# Mutating a nanobody against a C2 domain-containing protein

The target was a C2 domain-containing protein from Poales: MAQCNLGVEVVGAHDLMPKDRHGSACVCVELQFDGQKFRTSVKEKDLNPVWNEHFYFAISDLSDLPNMHLEACIYNVNKELHTRSFLGKVRIIGTSFVPRSEAVMMHYPLEKRGWFSRVKGELGMKVFLTDDP

The starting nanobody, numbered sequentially along the chain, was: EVQLLESGGGLVQPGGSLRLSCAASGRTSSINAMAWFRQAPGKERELVSEIHDDGTTGYADSVKGRFTISRDNSKNTLYLQMNSLKPEDTAVYYCNAKVRRGQYTPQYWGQGTLVTVSS

All structures and binding outcomes described here were computed, and none was measured in an assay.

Candidate 1. With Met34Ser, His52Tyr, Thr56Tyr and Gly58Met in place, the binder was predicted to fall far short of the parent sequence, here the starting nanobody. In the parent, His52 of CDR2 lay against the target's Arg113, while Met34, Thr56 and Gly58 only grazed the target's Trp115, Arg113 and Phe116, respectively. The variant could not be placed reliably, so there were no new contacts to inspect. The larger CDR2 side chains may have crowded this target loop, but no single mutation could be blamed.

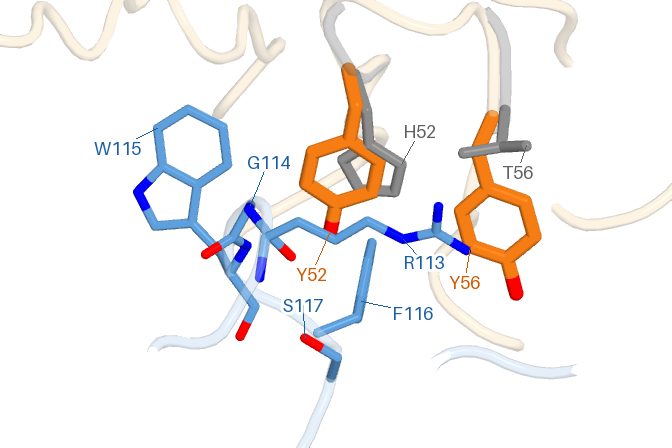
His52Tyr and Thr56Tyr are overlaid on the parent's pose beside target residues Arg113 to Ser117, with old side chains gray, new ones orange and the target's residues blue. The close-ups each come from a single predicted structure, whose polar contacts are dashed; the discussion ignores those that don't recur across predictions.

Candidate 2. The Tyr59Trp and Gln103Leu variant's modelled grip on the target was much looser than before. Both original residues were peripheral, with Tyr59 skimming the target's Phe116 and Gln103, in CDR3, just reaching the target's Arg91 and Ile93. No dependable pose emerged, and those faint contacts did not explain so large a loss.

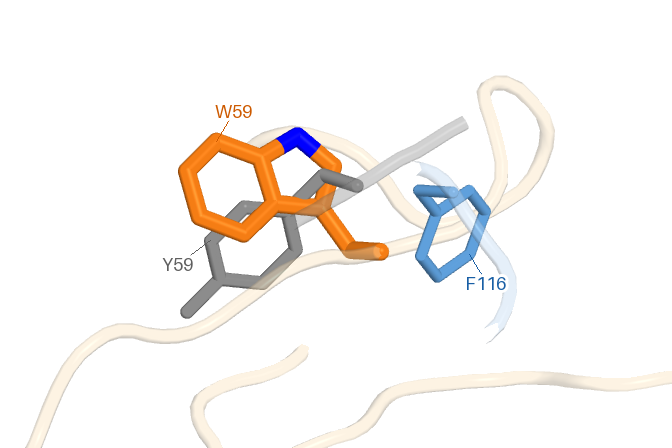
Tyr59Trp is shown with the target's Phe116.

Candidate 3. With Gly58Leu and Arg100Ser in place, predicted binding fell. Leu58 rested on the target's Phe116, which glycine had scarcely reached. In CDR3, Arg100 had pressed against the target's like-charged Arg91, whereas Ser100 hydrogen-bonded to it, and the binder's Gln103 now settled onto the target's Ile93. These changes looked favorable, so the contacts left the decline unexplained.

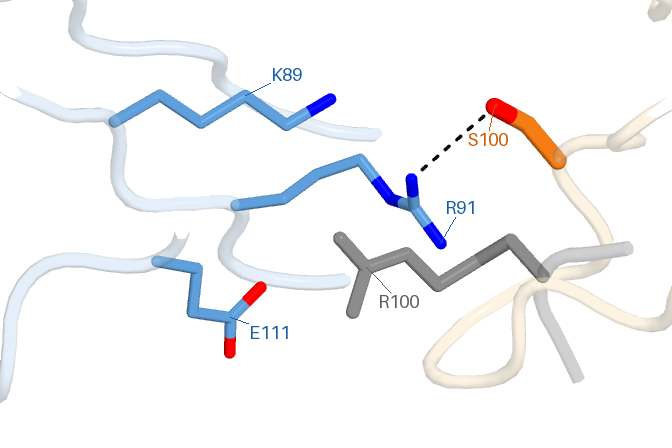
Arg100Ser is shown with the target's Lys89, Arg91 and Glu111.

Candidate 4. Ala35Thr and Asp53Gln greatly weakened computed binding, leaving no trustworthy pose. Asp53 had made no consistent contact, but Ala35 had helped enclose the target's Trp115, along with binder residues including Phe37, Leu47 and Asn96. A branched, polar threonine may have fitted poorly so close to the indole ring, although its effect was not separated from that of Gln53.

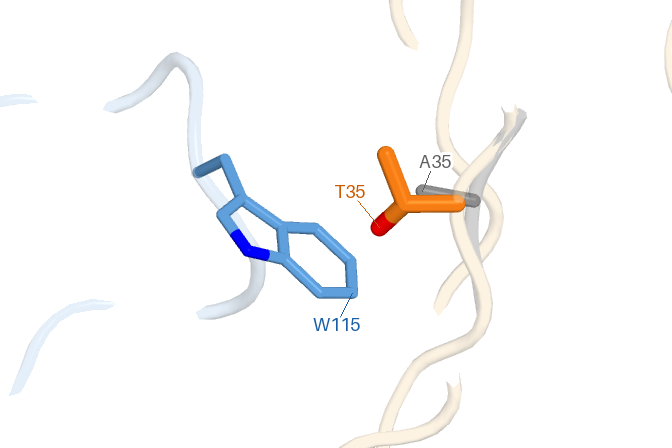
Ala35Thr is overlaid on the parent's pose beside the target's Trp115.

Candidate 5. The mutations Ala33Ile, Gly58Phe, Tyr59Arg and Gln107Glu severely compromised predicted affinity. Ala33 and Gln107 had both lain against the target's Trp115, with Gln107 also hydrogen-bonding to it, and positions 58 and 59 had bordered the target's Phe116. Added bulk and charge around these aromatic rings may have spoiled the fit, but the variant's placement was too uncertain to tell.

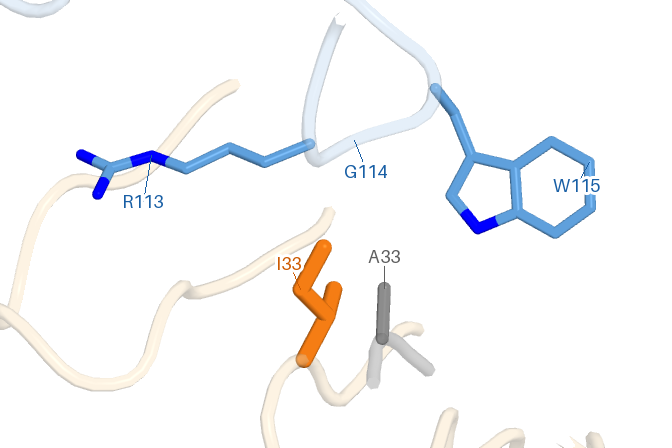
Ala33Ile is shown with the target's Arg113, Gly114 and Trp115.

Candidate 6. With Glu50Asn, Gly58Ile, Asn96Leu and Gly102Phe in place, the modelled binder badly underperformed the parent sequence. Glu50 had lain along target residues Gly114 to Phe116 and hydrogen-bonded to the backbone of Trp115 and Phe116. The binder's Asn96 had flanked the same tryptophan, while the glycines made only glancing contact. No reliable pose was found. A shorter asparagine might have failed to reach the target backbone, though any of the other mutations could have contributed.

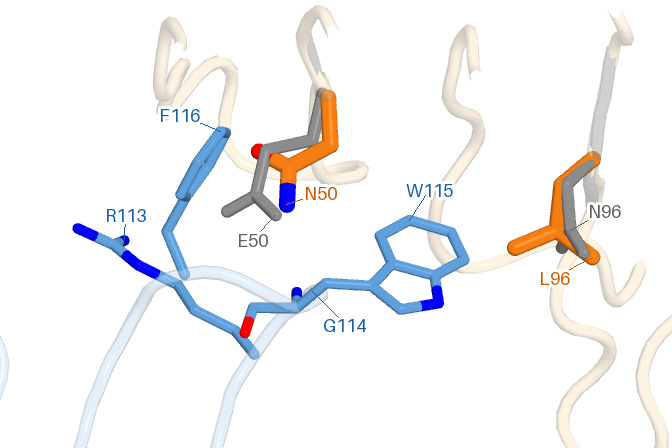
Glu50Asn and Asn96Leu are overlaid on the parent's pose beside target residues Arg113 to Phe116.

Candidate 7. The Asn32Glu variant's predicted grip on the target was tighter than before. Asn32, in CDR1, had hardly reached the target's Lys89, whereas Glu32 formed salt bridges with both Lys89 and neighboring Arg91. The longer, negatively charged side chain presumably suited this basic stretch of target strand. This candidate became the parent sequence.

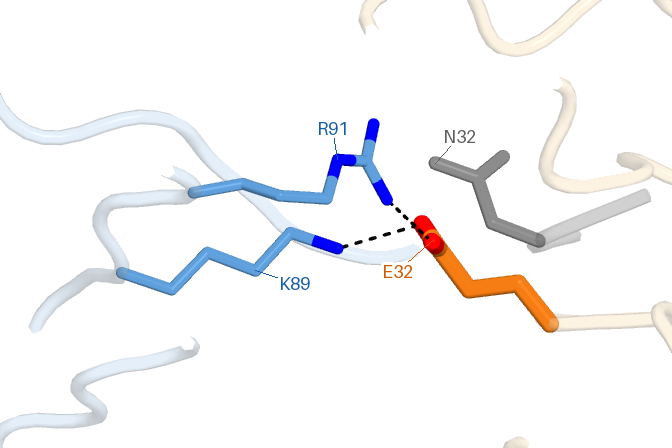
Asn32Glu is shown with the target's Lys89 and Arg91.

Candidate 8. With Glu32Asn, His52Asn, Thr56Val and Tyr104Arg in place, computed binding fell. Reverting position 32 exchanged its salt bridges for a hydrogen bond to the target's Arg91. Asn52 stayed against the target's Arg113 and added a hydrogen bond to the backbone of Gly114, while the binder's Val56 remained marginal and Arg104 found no steady partner. Given the previous candidate, losing the charge at position 32 was a likely contributor.

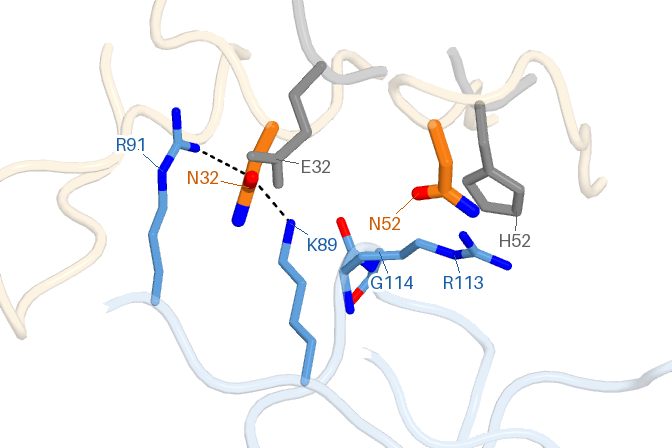
Glu32Asn and His52Asn are shown with the target's Lys89, Arg91, Arg113 and Gly114.

Candidate 9. Asp53Trp weakened predicted binding. Neither side chain made a persistent contact with the target, so the interface offered no direct explanation. The bulky indole may have disturbed the shape of CDR2.

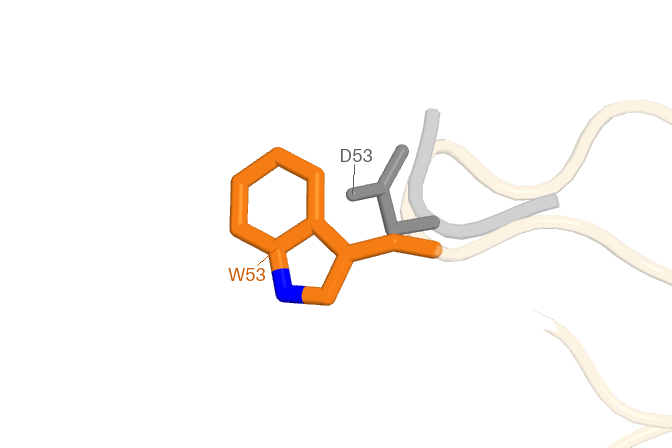
Asp53Trp is shown with no target residue close enough to be drawn.

Candidate 10. The Tyr59Ser mutation left expected affinity about the same and was not carried forward. Serine, like tyrosine, only brushed the target's Phe116. The aromatic ring therefore seemed dispensable, although that did not establish that the tryptophan or arginine tried earlier was harmless.

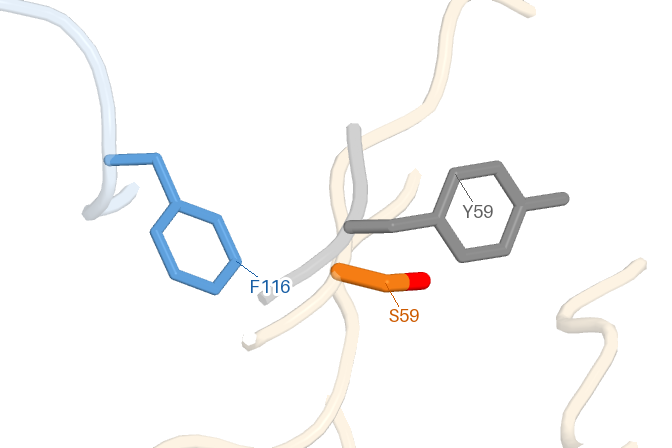
Tyr59Ser is shown with the target's Phe116.

Candidate 11. With His52Asp, Thr56Glu, Arg100Ser and Gln103Val in place, the binder was predicted to outbind the parent sequence by a wide margin. Asp52 kept the packing against the target's Arg113 and added a salt bridge to it, and the previously marginal position 56 now paired with the target's Lys19. The binder's unchanged Asp54 also gained packing and a salt bridge with the target's Arg84.

In CDR3, Ser100 removed a positive charge from beside the target's Lys89 and Arg91, and Val103 nestled against the target's His69, Arg91 and Ile93, where glutamine had only grazed Ile93. Glu32 lost its bridge to the target's Arg91 but gained contact with Arg113. Better charge matching and nonpolar packing probably acted together, though none was isolated, and Arg100Ser had also been part of the weaker candidate 3. All four mutations passed into the parent sequence.

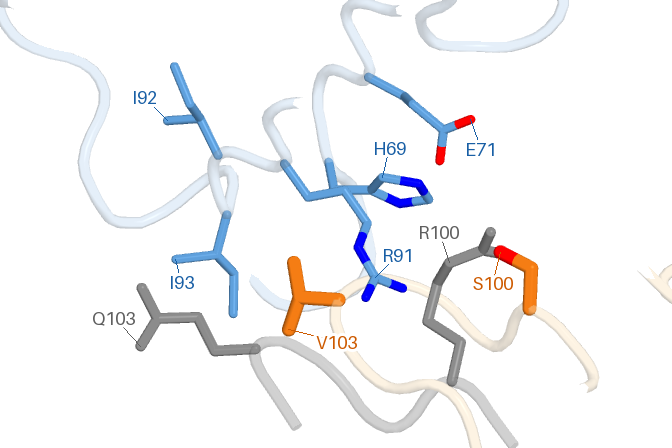
Gln103Val and Arg100Ser are shown with the target's His69, Glu71, Arg91, Ile92 and Ile93.

Candidate 12. The variant carrying Glu32Ile, Ala35Gly, Asn96Val and Gly102Arg had a far looser modelled grip than its parent. Ile32 still touched the target's Arg113 but could not pair with Lys89. Gly35 nearly lost contact with the target's Trp115, which Val96 retained. Arg102 exchanged glycine's backbone hydrogen bond to the target's Arg91 for packing on the target's Asn67 and a bond to its backbone.

Elsewhere, Asp52 lost its salt bridge and Val103 drew away from the target's His69 and Arg91. New links from Asp53 to the target's Arg113, and from Ser100 and Arg101 to the target's Arg91, apparently did not make up for these scattered losses.

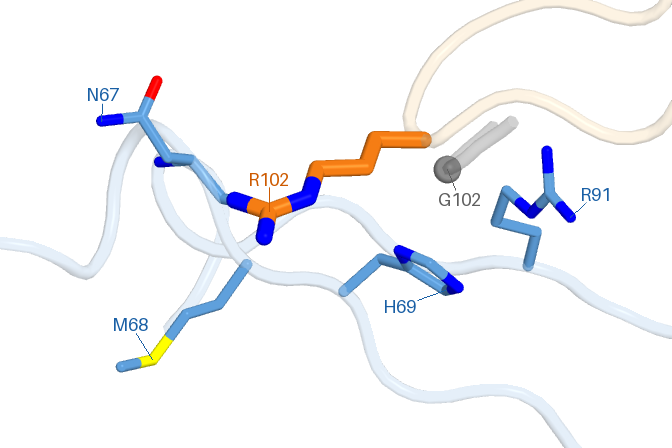
Gly102Arg is shown with the target's Asn67, Met68, His69 and Arg91.

Candidate 13. With Asp54Ser in place, predicted binding fell. Asp54 had leaned on the target's Arg84 and formed salt bridges with both Arg84 and Arg113, whereas serine scarcely reached either. The binder's Asp53 picked up a bridge to Arg113, but this seemed a poor substitute for a carboxylate within reach of both arginines.

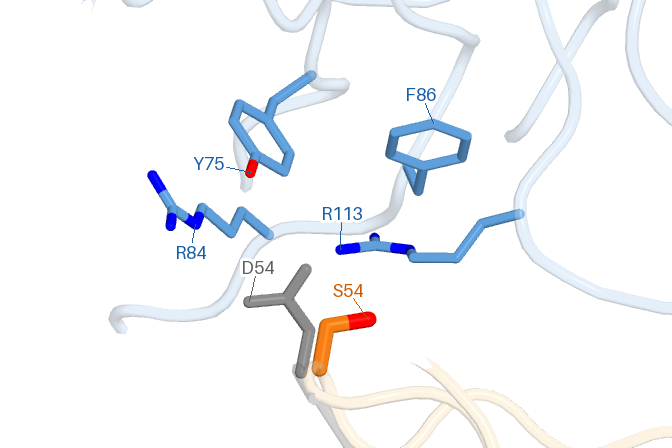
Asp54Ser is shown with the target's Tyr75, Arg84, Phe86 and Arg113.

Candidate 14. Tyr104Ser left computed binding essentially unchanged. In this parent, position 104 hydrogen-bonded to the target's Arg91 through its backbone, and serine did likewise, which probably explains why the ring mattered little. The parent sequence kept its tyrosine.

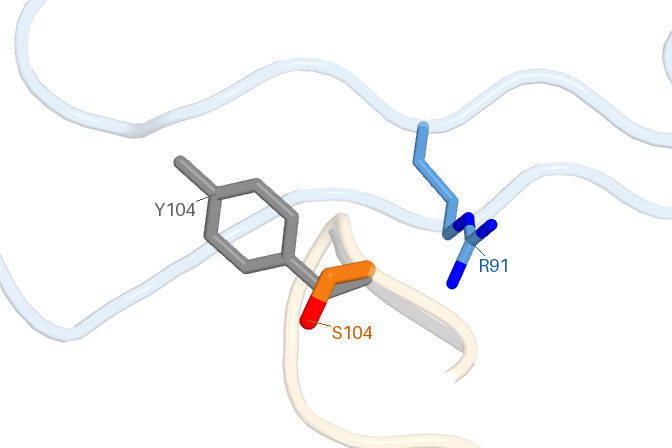
Tyr104Ser is shown with the target's Arg91.

Candidate 15. The Ala33Val and Asp53Arg mutations boosted predicted affinity, and both were kept. Ala33 had touched only the target's Trp115, whereas valine also covered Arg113 and Gly114. Arg53 lay against the target's Arg113, which aspartate had hardly met. The binder's Glu56 gained contact with the target's Ser85 and a hydrogen bond to the backbone of Phe86. Against that, Lys98 lost its bond to the target's Gly114 backbone, and Glu32 came near the target's like-charged Glu71. Closer packing may have outweighed these costs and the meeting of two arginines, but neither mutation was tested alone.

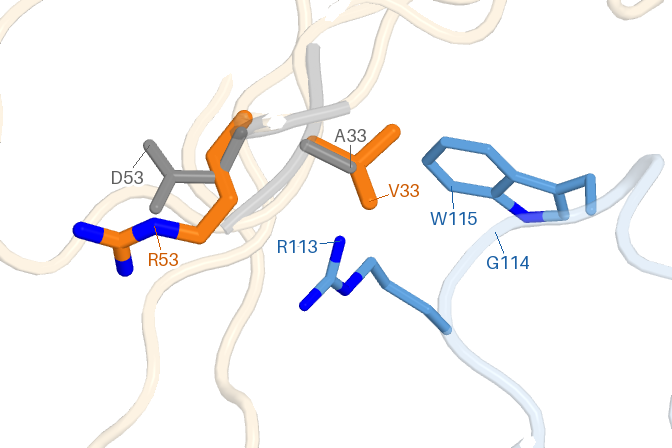
Ala33Val and Asp53Arg are shown with the target's Arg113, Gly114 and Trp115.

Candidate 15 was the best design overall, with a confidently modelled interface and far better predicted binding than the starting nanobody. It carried Asn32Glu, Ala33Val, His52Asp, Asp53Arg, Thr56Glu, Arg100Ser and Gln103Val.

Its sequence was: EVQLLESGGGLVQPGGSLRLSCAASGRTSSIEVMAWFRQAPGKERELVSEIDRDGETGYADSVKGRFTISRDNSKNTLYLQMNSLKPEDTAVYYCNAKVSRGVYTPQYWGQGTLVTVSS

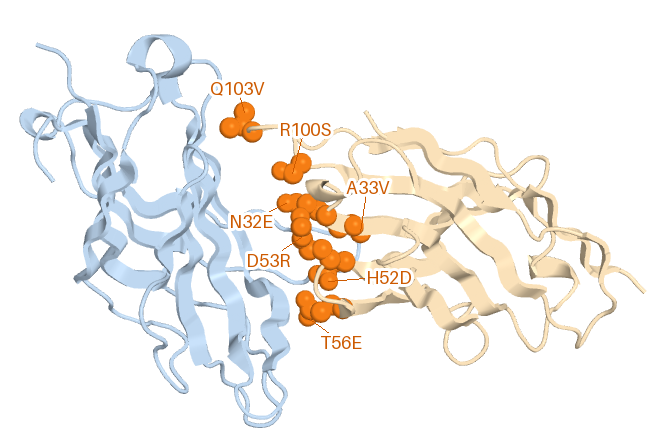
The whole final complex is shown with the target pale blue, the binder pale orange and the side chains that differ from the start as orange spheres.

The predictions favored a binder that cradled the target's Trp115 and Phe116. Binder residues Val33, Ala35, Phe37, Leu47, Asn96, Lys98 and Gln107 surrounded the tryptophan, while Glu50 held the loop's backbone. Small nonpolar side chains appeared to suit positions 33 and 35. Every candidate that altered position 35, 50, 96 or 107, or enlarged Gly58, fared worse, although always alongside other mutations.

Around this core, the predictions favored acidic binder residues facing the target's basic ones: Glu32 against Lys89, Asp52 against Arg113, Asp54 against Arg84 and Arg113, and Glu56 against Lys19. The evidence was cleanest at positions 32 and 54, each of which was changed alone. In CDR3, the favored combination was a small neutral residue at 100, a compact hydrophobic one at 103, and backbone hydrogen bonds from Gly102 and Tyr104 to the target's Arg91. The binder's rings at 59 and 104 were each expendable. The changes to avoid were removing the paired acids, disturbing the pocket around the target's Trp115, and putting tryptophan at binder position 53, even though arginine was accommodated there.